# Reshaping a minibinder against a multidrug ABC transporter ATPase

Target, multidrug ABC transporter ATPase: MIRHLVLAAPLALAAWLVPGAAQAARDACPQAAAIVHMAYPEAPAPDGEGNLRLGQDNIVIRIAEADYGEPFAVTCKTWPAQPGLLLAAIPLMQDTPNQDDGHTGDLRLLVLDSSSLKIRHDIRLEGLMSDDAVRLTNVAFDTARYDLAPGRRAFGLRISRVGASRANPFDETSLRLFDIGPKGLAMVLDGLTASRSGGEWDTNCAGRFSSRAVTLSMADTVTQGYRDIVTSESYESSRAAVVRGDCEEKVVDKGKTPRTLKFDGQRYPIPQPLRSMDRDGEQ

Starting minibinder: MKDFNEVFRELHEKREEIIKNVELFKEKLKEFYEVAKEYYEELGLEEEEKELKKVYEKLLKRIKESNAEFFFKALYLEFVRFLYAKYAKKKKQ

This is the structural model for those sequences.
């Protein structure tokens, strides 16, 4: 039993144990060039570094093999529950850095036929690919069982960000859900905090840390035609200190908070404690 | 020379194995340190290199089975800082 490390695990593992952690690494997207060609048939070929420019808006699309730490490249995933459909995300990045030497850009999501790459649906999420001192680190699809209604399964998008401060570590992963309904593709959950962790420490051992993880399940209860979402937020806080020459971390507080999110006719409103930091971007 | 993507992929995919085996953890820490140090030198980021060296030497000395998960987070944060430095340079080119 890791008696001392049980106290360390919540913080060290928060970014790695969150339910979306198995999807933290980007999926390879060997079809990226073909997908971009389908979406932008008149765009020039990518350059030797995999960058493609959309000339009229000075937008850069990056086509690259999976490279950890490059969340700005095209990614895609065959939807396991509907293998005839391919989910794709195309960052649309401005070519110049913003005021903080960060990035500015949109994210275009596509639902394509897996075999023909014909685009069935798309949505553009404005500003979602923007960062600053809190950096984007991952964009990944989440194809868990989000059954909103009979025959209506949503797919998810997880976006991760990490702060640059060593003394005040911070990370957050947001979750968005997208429904394909009679009127097409729509975002029905906008920026729920799937995980968040942070701390204040001496960059050596001594400090205080907190983490939270949110799991979702679909309830049997229905509001305005959509199943209610039941969330369970698990919270832990810990303190680390040197004890007999060793760095030890102990959990000093923990709890769980259940909440029910009910569809309001357009989206599942997110209560303030569960709102992710990246919601400020209007899409 | 050790490929950055391979180093990062192994840390991510083999986290549980690394945390349970201090000798393996120290090996992966050294691999990351060598790759990141070389890039910091190429980028002219002397202060980042000095801080990385302090973290590396501290972790190398202090990692035990009982605290491996805690210090793995510290290593992961250094990976994120390195990735940002590498990516920012690439963008300006």

Every structure and binding effect described here was computed rather than measured.

## His12Tyr and Phe72Val

The binder with tyrosine in place of His12 and valine in place of Phe72 was predicted to be a far weaker hit than the starting sequence, which remained the working design. His12, in the binder's first helix, had only grazed target Ala24, and Phe72, in its fourth, had no steady partner. The mutant could not be placed reliably on the target, which those sparse contacts did not explain.

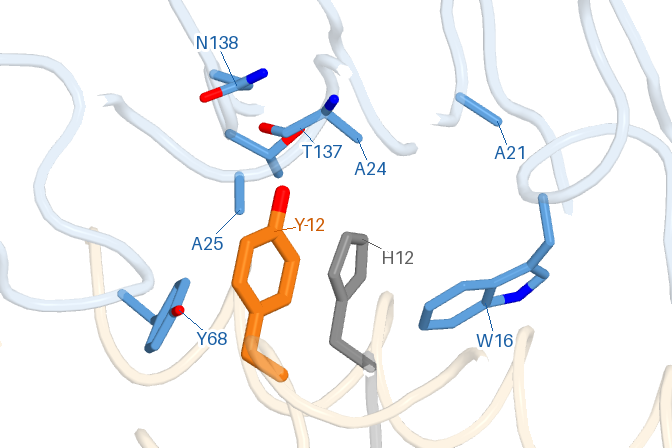
Tyrosine (orange) in place of His12 (gray), overlaid on the earlier pose, with target residues including Ala21, Ala24 and Tyr68 in blue. These views use one predicted model apiece and draw its polar contacts as dashes; the discussion ignores those that don't recur across predictions.

## Leu83Phe and Lys91Leu

Versus the working design, the mutant with phenylalanine in place of Leu83 and leucine in place of Lys91 was predicted to bind far worse. Leu83 had rested against target Tyr68, while Lys91, further along helix 4, had touched target His103 and hydrogen-bonded to the Gly102 backbone. No dependable pose emerged; either added bulk or the lost hydrogen-bond donor could have been responsible.

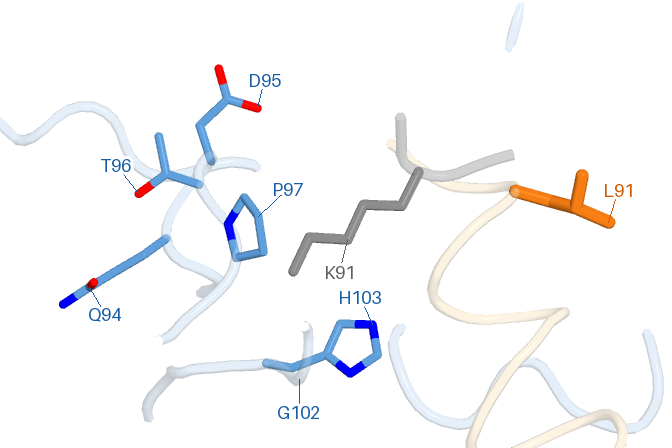
Leucine in place of Lys91, overlaid on the earlier pose near target Pro97, Gly102 and His103.

## Lys64Asn and Lys73Ile

The mutant with asparagine in place of Lys64 and isoleucine in place of Lys73 was computationally classed as strongly affinity-reducing. Lys64, in a binder loop, had formed a salt bridge with target Asp246, whereas Lys73 in helix 4 had no consistent contact. Two positive charges disappeared together, and the uncertain pose could not show whether either mattered.

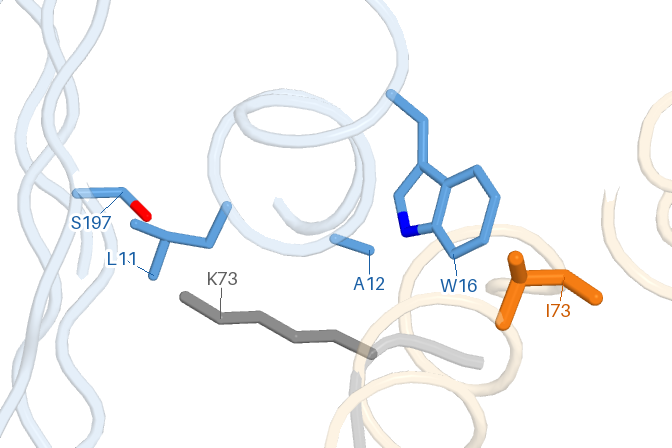
Isoleucine in place of Lys73, overlaid on the earlier pose near target Ala12 and Trp16.

## Glu69Trp and Arg81Leu

The binder with tryptophan in place of Glu69 and leucine in place of Arg81, both in helix 4, was a much weaker predicted hit than the working design. Glu69 had merely brushed target Leu13. Arg81 had hydrogen-bonded to the target's Ala164 backbone and lain against its Arg166. Leucine removed a like-charge pairing but could not keep the hydrogen bond, one possible reason that no clear pose formed.

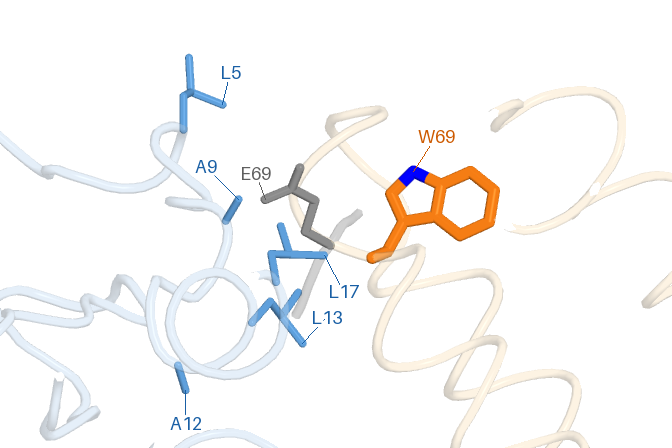
Tryptophan in place of Glu69, with target Ala12, Leu13 and Leu17.

## Arg15Tyr and Tyr84Leu

Versus the working design, tyrosine in place of Arg15 and leucine in place of Tyr84 gave far worse modelled binding. Arg15 in helix 1 had no regular partner, but Tyr84 in helix 4 had packed against target Arg135 and hydrogen-bonded to it. Losing that ring and hydroxyl may have helped leave the pose unresolved.

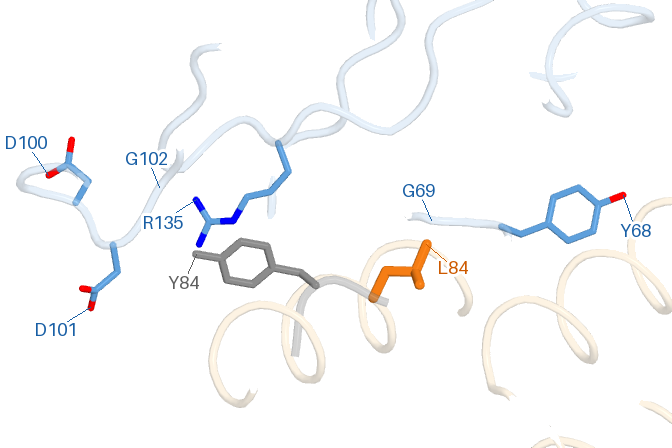
Leucine in place of Tyr84, overlaid on the earlier pose near target Asp101 and Arg135.

## Glu65Ile and Glu78Lys

The mutant with isoleucine in place of Glu65 and lysine in place of Glu78 was predicted to be sharply affinity-reducing. The binder's loop residue Glu65 had made no lasting contact, while Glu78 in helix 4 had formed a salt bridge with target Arg166. Reversing that charge plausibly turned attraction into repulsion, though no trustworthy pose was available to show it.

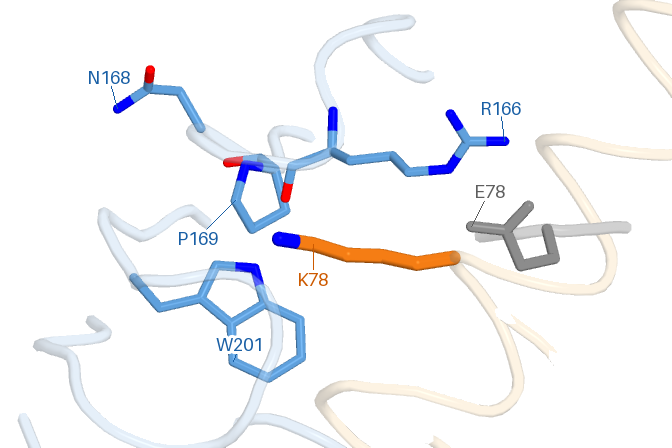
Lysine in place of Glu78, overlaid on the earlier pose near target Arg166 and Trp201.

## Arg9Leu and Lys58Leu

The binder with leucine in place of both Arg9 and Lys58 was predicted to be a comparable hit to the working design. In helix 1, Leu9 lost a glancing contact with target Tyr68. In helix 3, Leu58 kept lysine's packing against target Asn204 but gave up its hydrogen bond to the Thr203 backbone.

As the pose shifted, binder Asn67 gained a hydrogen bond to the target's Cys247 backbone, and binder Arg62 lost one to the target's Asn204 backbone. Gains and losses may have roughly cancelled, and neither swap was kept.

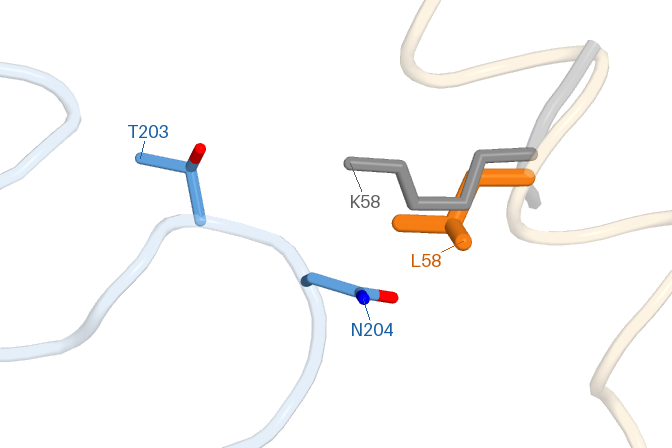
Leucine in place of Lys58, with target Thr203 and Asn204.

## Phe70Leu and Glu78Phe

Versus the working design, the mutant with leucine in place of Phe70 and phenylalanine in place of Glu78 was expected to bind much worse. Phe70, early in helix 4, had nestled among target Trp201, Cys205, Phe209, Ala240, Cys247 and Glu249. Leucine probably covered this largely hydrophobic patch less well, but the salt bridge to target Arg166 was removed too. No convincing pose remained.

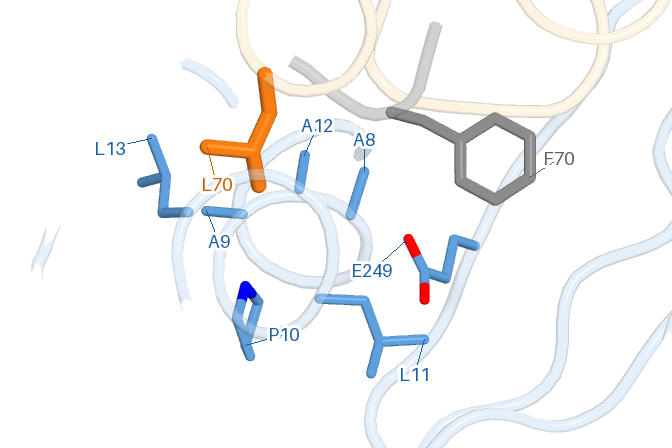
Leucine in place of Phe70, overlaid on the earlier pose with target Ala8, Ala12 and Glu249.

## Arg15Tyr and Lys58Glu

The mutant with tyrosine in place of Arg15 and glutamate in place of Lys58 was computed to be strongly affinity-reducing, and its placement was uncertain. Since leucine had been tolerated at binder position 58, the lost hydrogen bond to target Thr203 seemed an insufficient explanation. The new negative charge or the accompanying tyrosine could have mattered more.

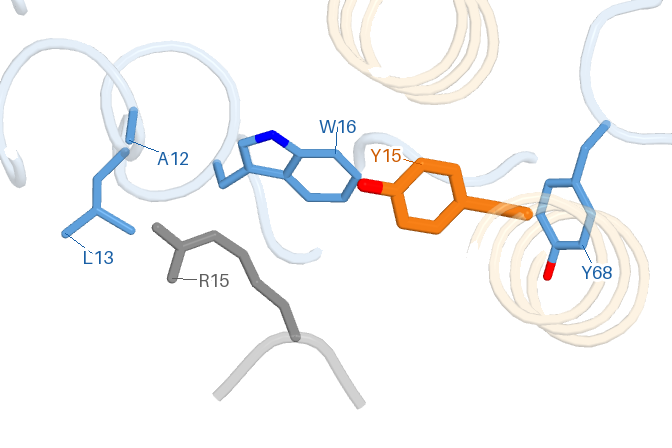
Tyrosine in place of Arg15, overlaid on the earlier pose near target Trp16 and Tyr68.

## Phe70Ile and Glu78Gln

The binder with isoleucine in place of Phe70 and glutamine in place of Glu78 was modelled as a far weaker hit than the working design, with no settled pose. Glutamine preserved glutamate's size but not its charge pairing with target Arg166, and isoleucine offered no ring to target Trp201 and Phe209. Again, the two effects could not be separated.

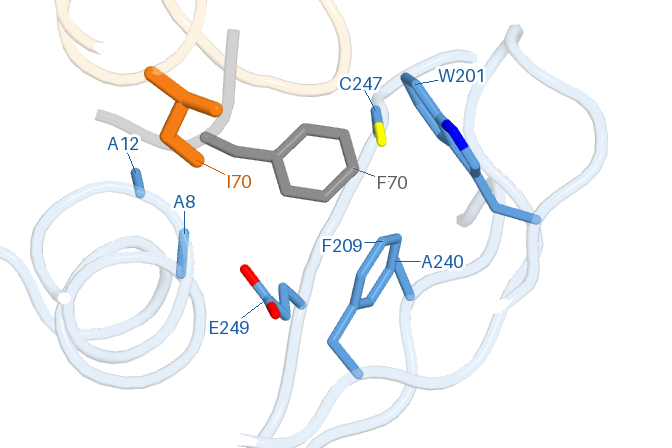
Isoleucine in place of Phe70, overlaid on the earlier pose near target Trp201, Phe209 and Cys247.

## Arg15Tyr and Arg62Phe

Versus the working design, tyrosine in place of Arg15 and phenylalanine in place of Arg62 gave much worse predicted binding. From helix 3, Arg62 had hydrogen-bonded to both the backbone and side chain of target Asn204, which a phenyl ring could not do. The pose became unreliable, although that had happened in every mutant carrying Tyr15.

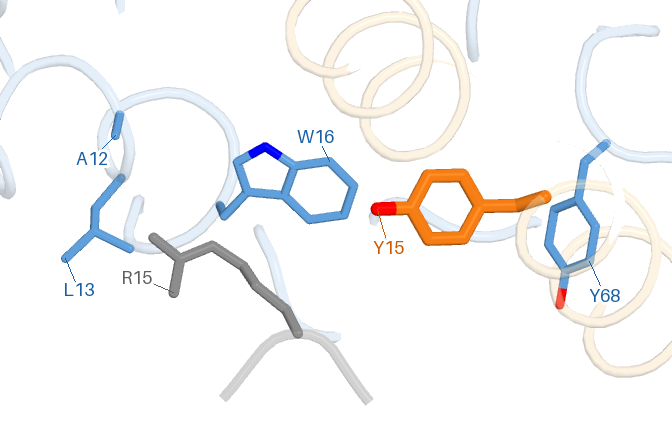
Tyrosine in place of Arg15, overlaid on the earlier pose with target Leu13, Trp16 and Tyr68.

## Arg15His and Phe71His

The mutant with histidine in place of both Arg15 and Phe71 was predicted to be severely affinity-reducing. Phe71 in helix 4 had leaned on target Cys247, a contact that a smaller, more polar ring might have served poorly. With position 15 also changed and no secure pose, the cause stayed open.

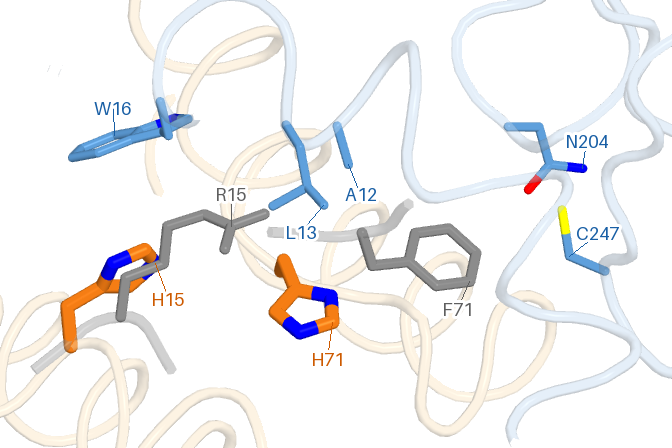
Histidines in place of Arg15 and Phe71, overlaid on the earlier pose with target Trp16, Asn204 and Cys247.

## Glu16Lys and Arg62Lys

The binder with lysine in place of both Glu16 and Arg62 was a far weaker computed hit than the working design and lacked a definite pose. Lys62 kept the positive charge but perhaps could not reproduce arginine's hydrogen bonds to target Asn204. Glu16 had no steady target contact, yet reversing its charge in helix 1 could also have contributed.

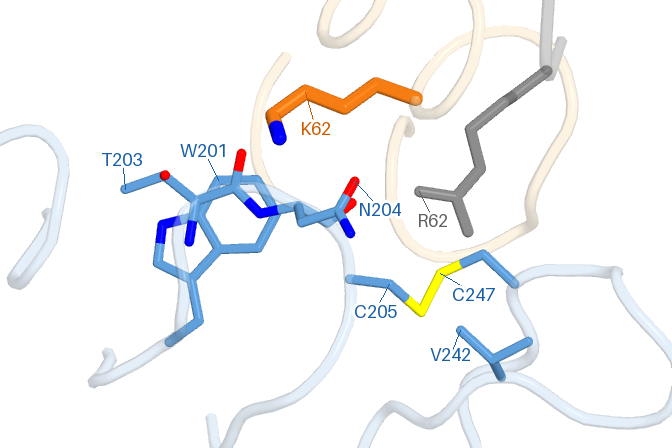
Lysine in place of Arg62, overlaid on the earlier pose near target Thr203, Asn204 and Cys205.

## Phe8Leu and Phe70Lys

Versus the working design, the mutant with leucine in place of Phe8 and lysine in place of Phe70 was predicted to bind far worse. One swap removed the helix 1 ring that had met target Tyr68, and the other put a charge where phenylalanine had met target Trp201 and Phe209. Either could have accounted for the absence of a credible pose.

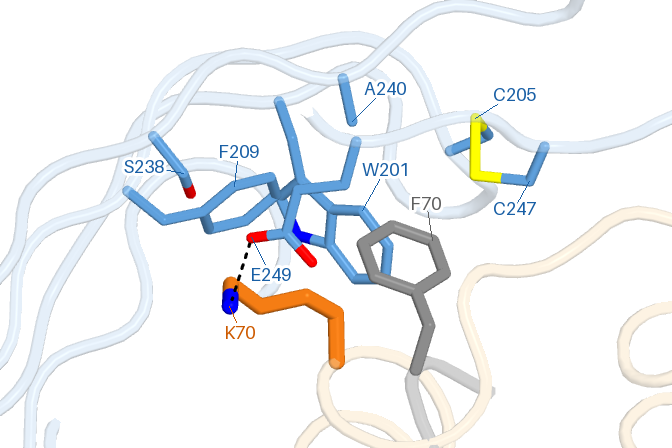
Lysine in place of Phe70, with target Trp201, Phe209 and Glu249.

## Lys64Thr and Leu77Ile

The mutant with threonine in place of Lys64 and isoleucine in place of Leu77 was computationally classed as strongly affinity-enhancing, and became the working design. In helix 4, Leu77 had touched only target Pro169; Ile77 also reached Arg166 and Trp201, perhaps because branching nearer the backbone suited this surface. Thr64 only skimmed target Asp246, so that salt bridge was dispensable here.

The pose shifted: binder Glu48 formed a salt bridge with target Arg166, binder Lys73 met target Phe209, and binder Arg81 packed against target Ala164. Binder Lys90 lost both a salt bridge to target Glu70 and a like-charge encounter with the target's own Arg62. Neither swap could be credited alone.

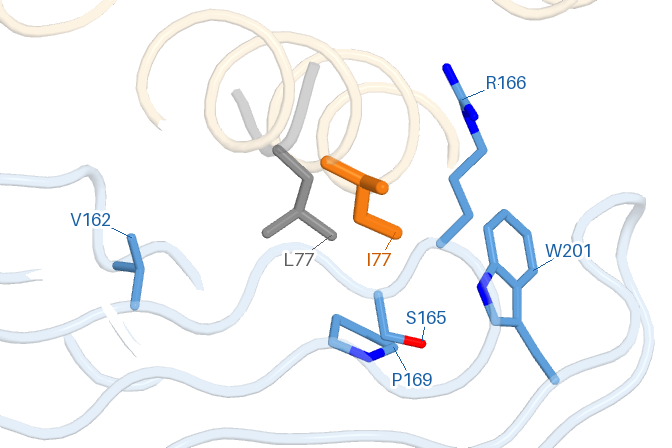
Isoleucine in place of Leu77, with target Arg166, Pro169 and Trp201.

## Phe4Tyr and His12Met

The binder with tyrosine in place of Phe4 and methionine in place of His12 was predicted to be a stronger hit than the working design, and both helix 1 swaps were kept. Tyr4 lightly touched target Asp67 and Glu70, where phenylalanine had no steady contact. His12 had by then been touching target Ala21 and hydrogen-bonding to its backbone; Met12 instead lay against target Tyr68, a plausible partner for a flexible, nonpolar side chain.

In the shifted pose, binder Lys58 and Asn67 gained hydrogen bonds to target Thr203 and the Cys247 backbone, respectively, and binder Phe71 reached target Trp201. The binder lost hydrogen bonds from Asn5 to target Asp67 and from Arg62 to the target's Asn204 backbone, along with Phe70's contact with target Cys205. The gain belonged to the pair.

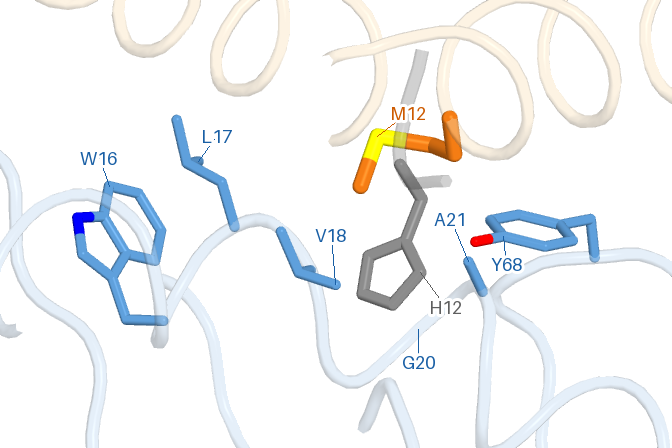
Methionine in place of His12, with target Ala21 and Tyr68.

## What the target wants from a binder

The best design carried Tyr4, Met12, Thr64 and Ile77, had a confidently modelled interface, and was predicted to bind far better than the start.

Final sequence: MKDYNEVFRELMEKREEIIKNVELFKEKLKEFYEVAKEYYEELGLEEEEKELKKVYEKLLKRITESNAEFFFKALYIEFVRFLYAKYAKKKKQ

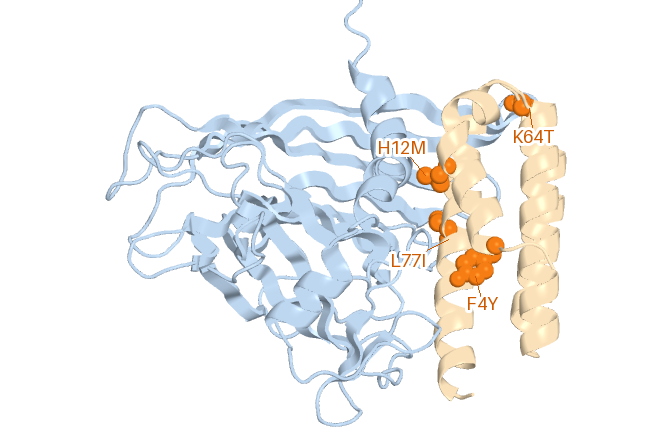
The final complex, with the target pale blue, the binder pale orange and side chains that differ from the start as orange spheres.

The predictions favored an interface carried mainly by binder helix 4: aromatic rings at 70 and 71 against the target's Trp201 and Cys247, isoleucine at 77 against its Pro169, and glutamate at 78 opposite its Arg166. Binder Arg81 and Tyr84 combined packing with hydrogen bonds to the target backbone at Ala164 and Asp100. On the flanks, the best design offered methionine at 12 to target Tyr68 and arginine at 62 to target Asn204, while position 58 had tolerated leucine.

The predictions disfavored mutants that removed the ring at binder position 70 or 84, put histidine at 71, neutralized or reversed Glu78, or replaced Arg15, Arg62 or Arg81. Because every swap came with a partner, these preferences remained inferences from pairs.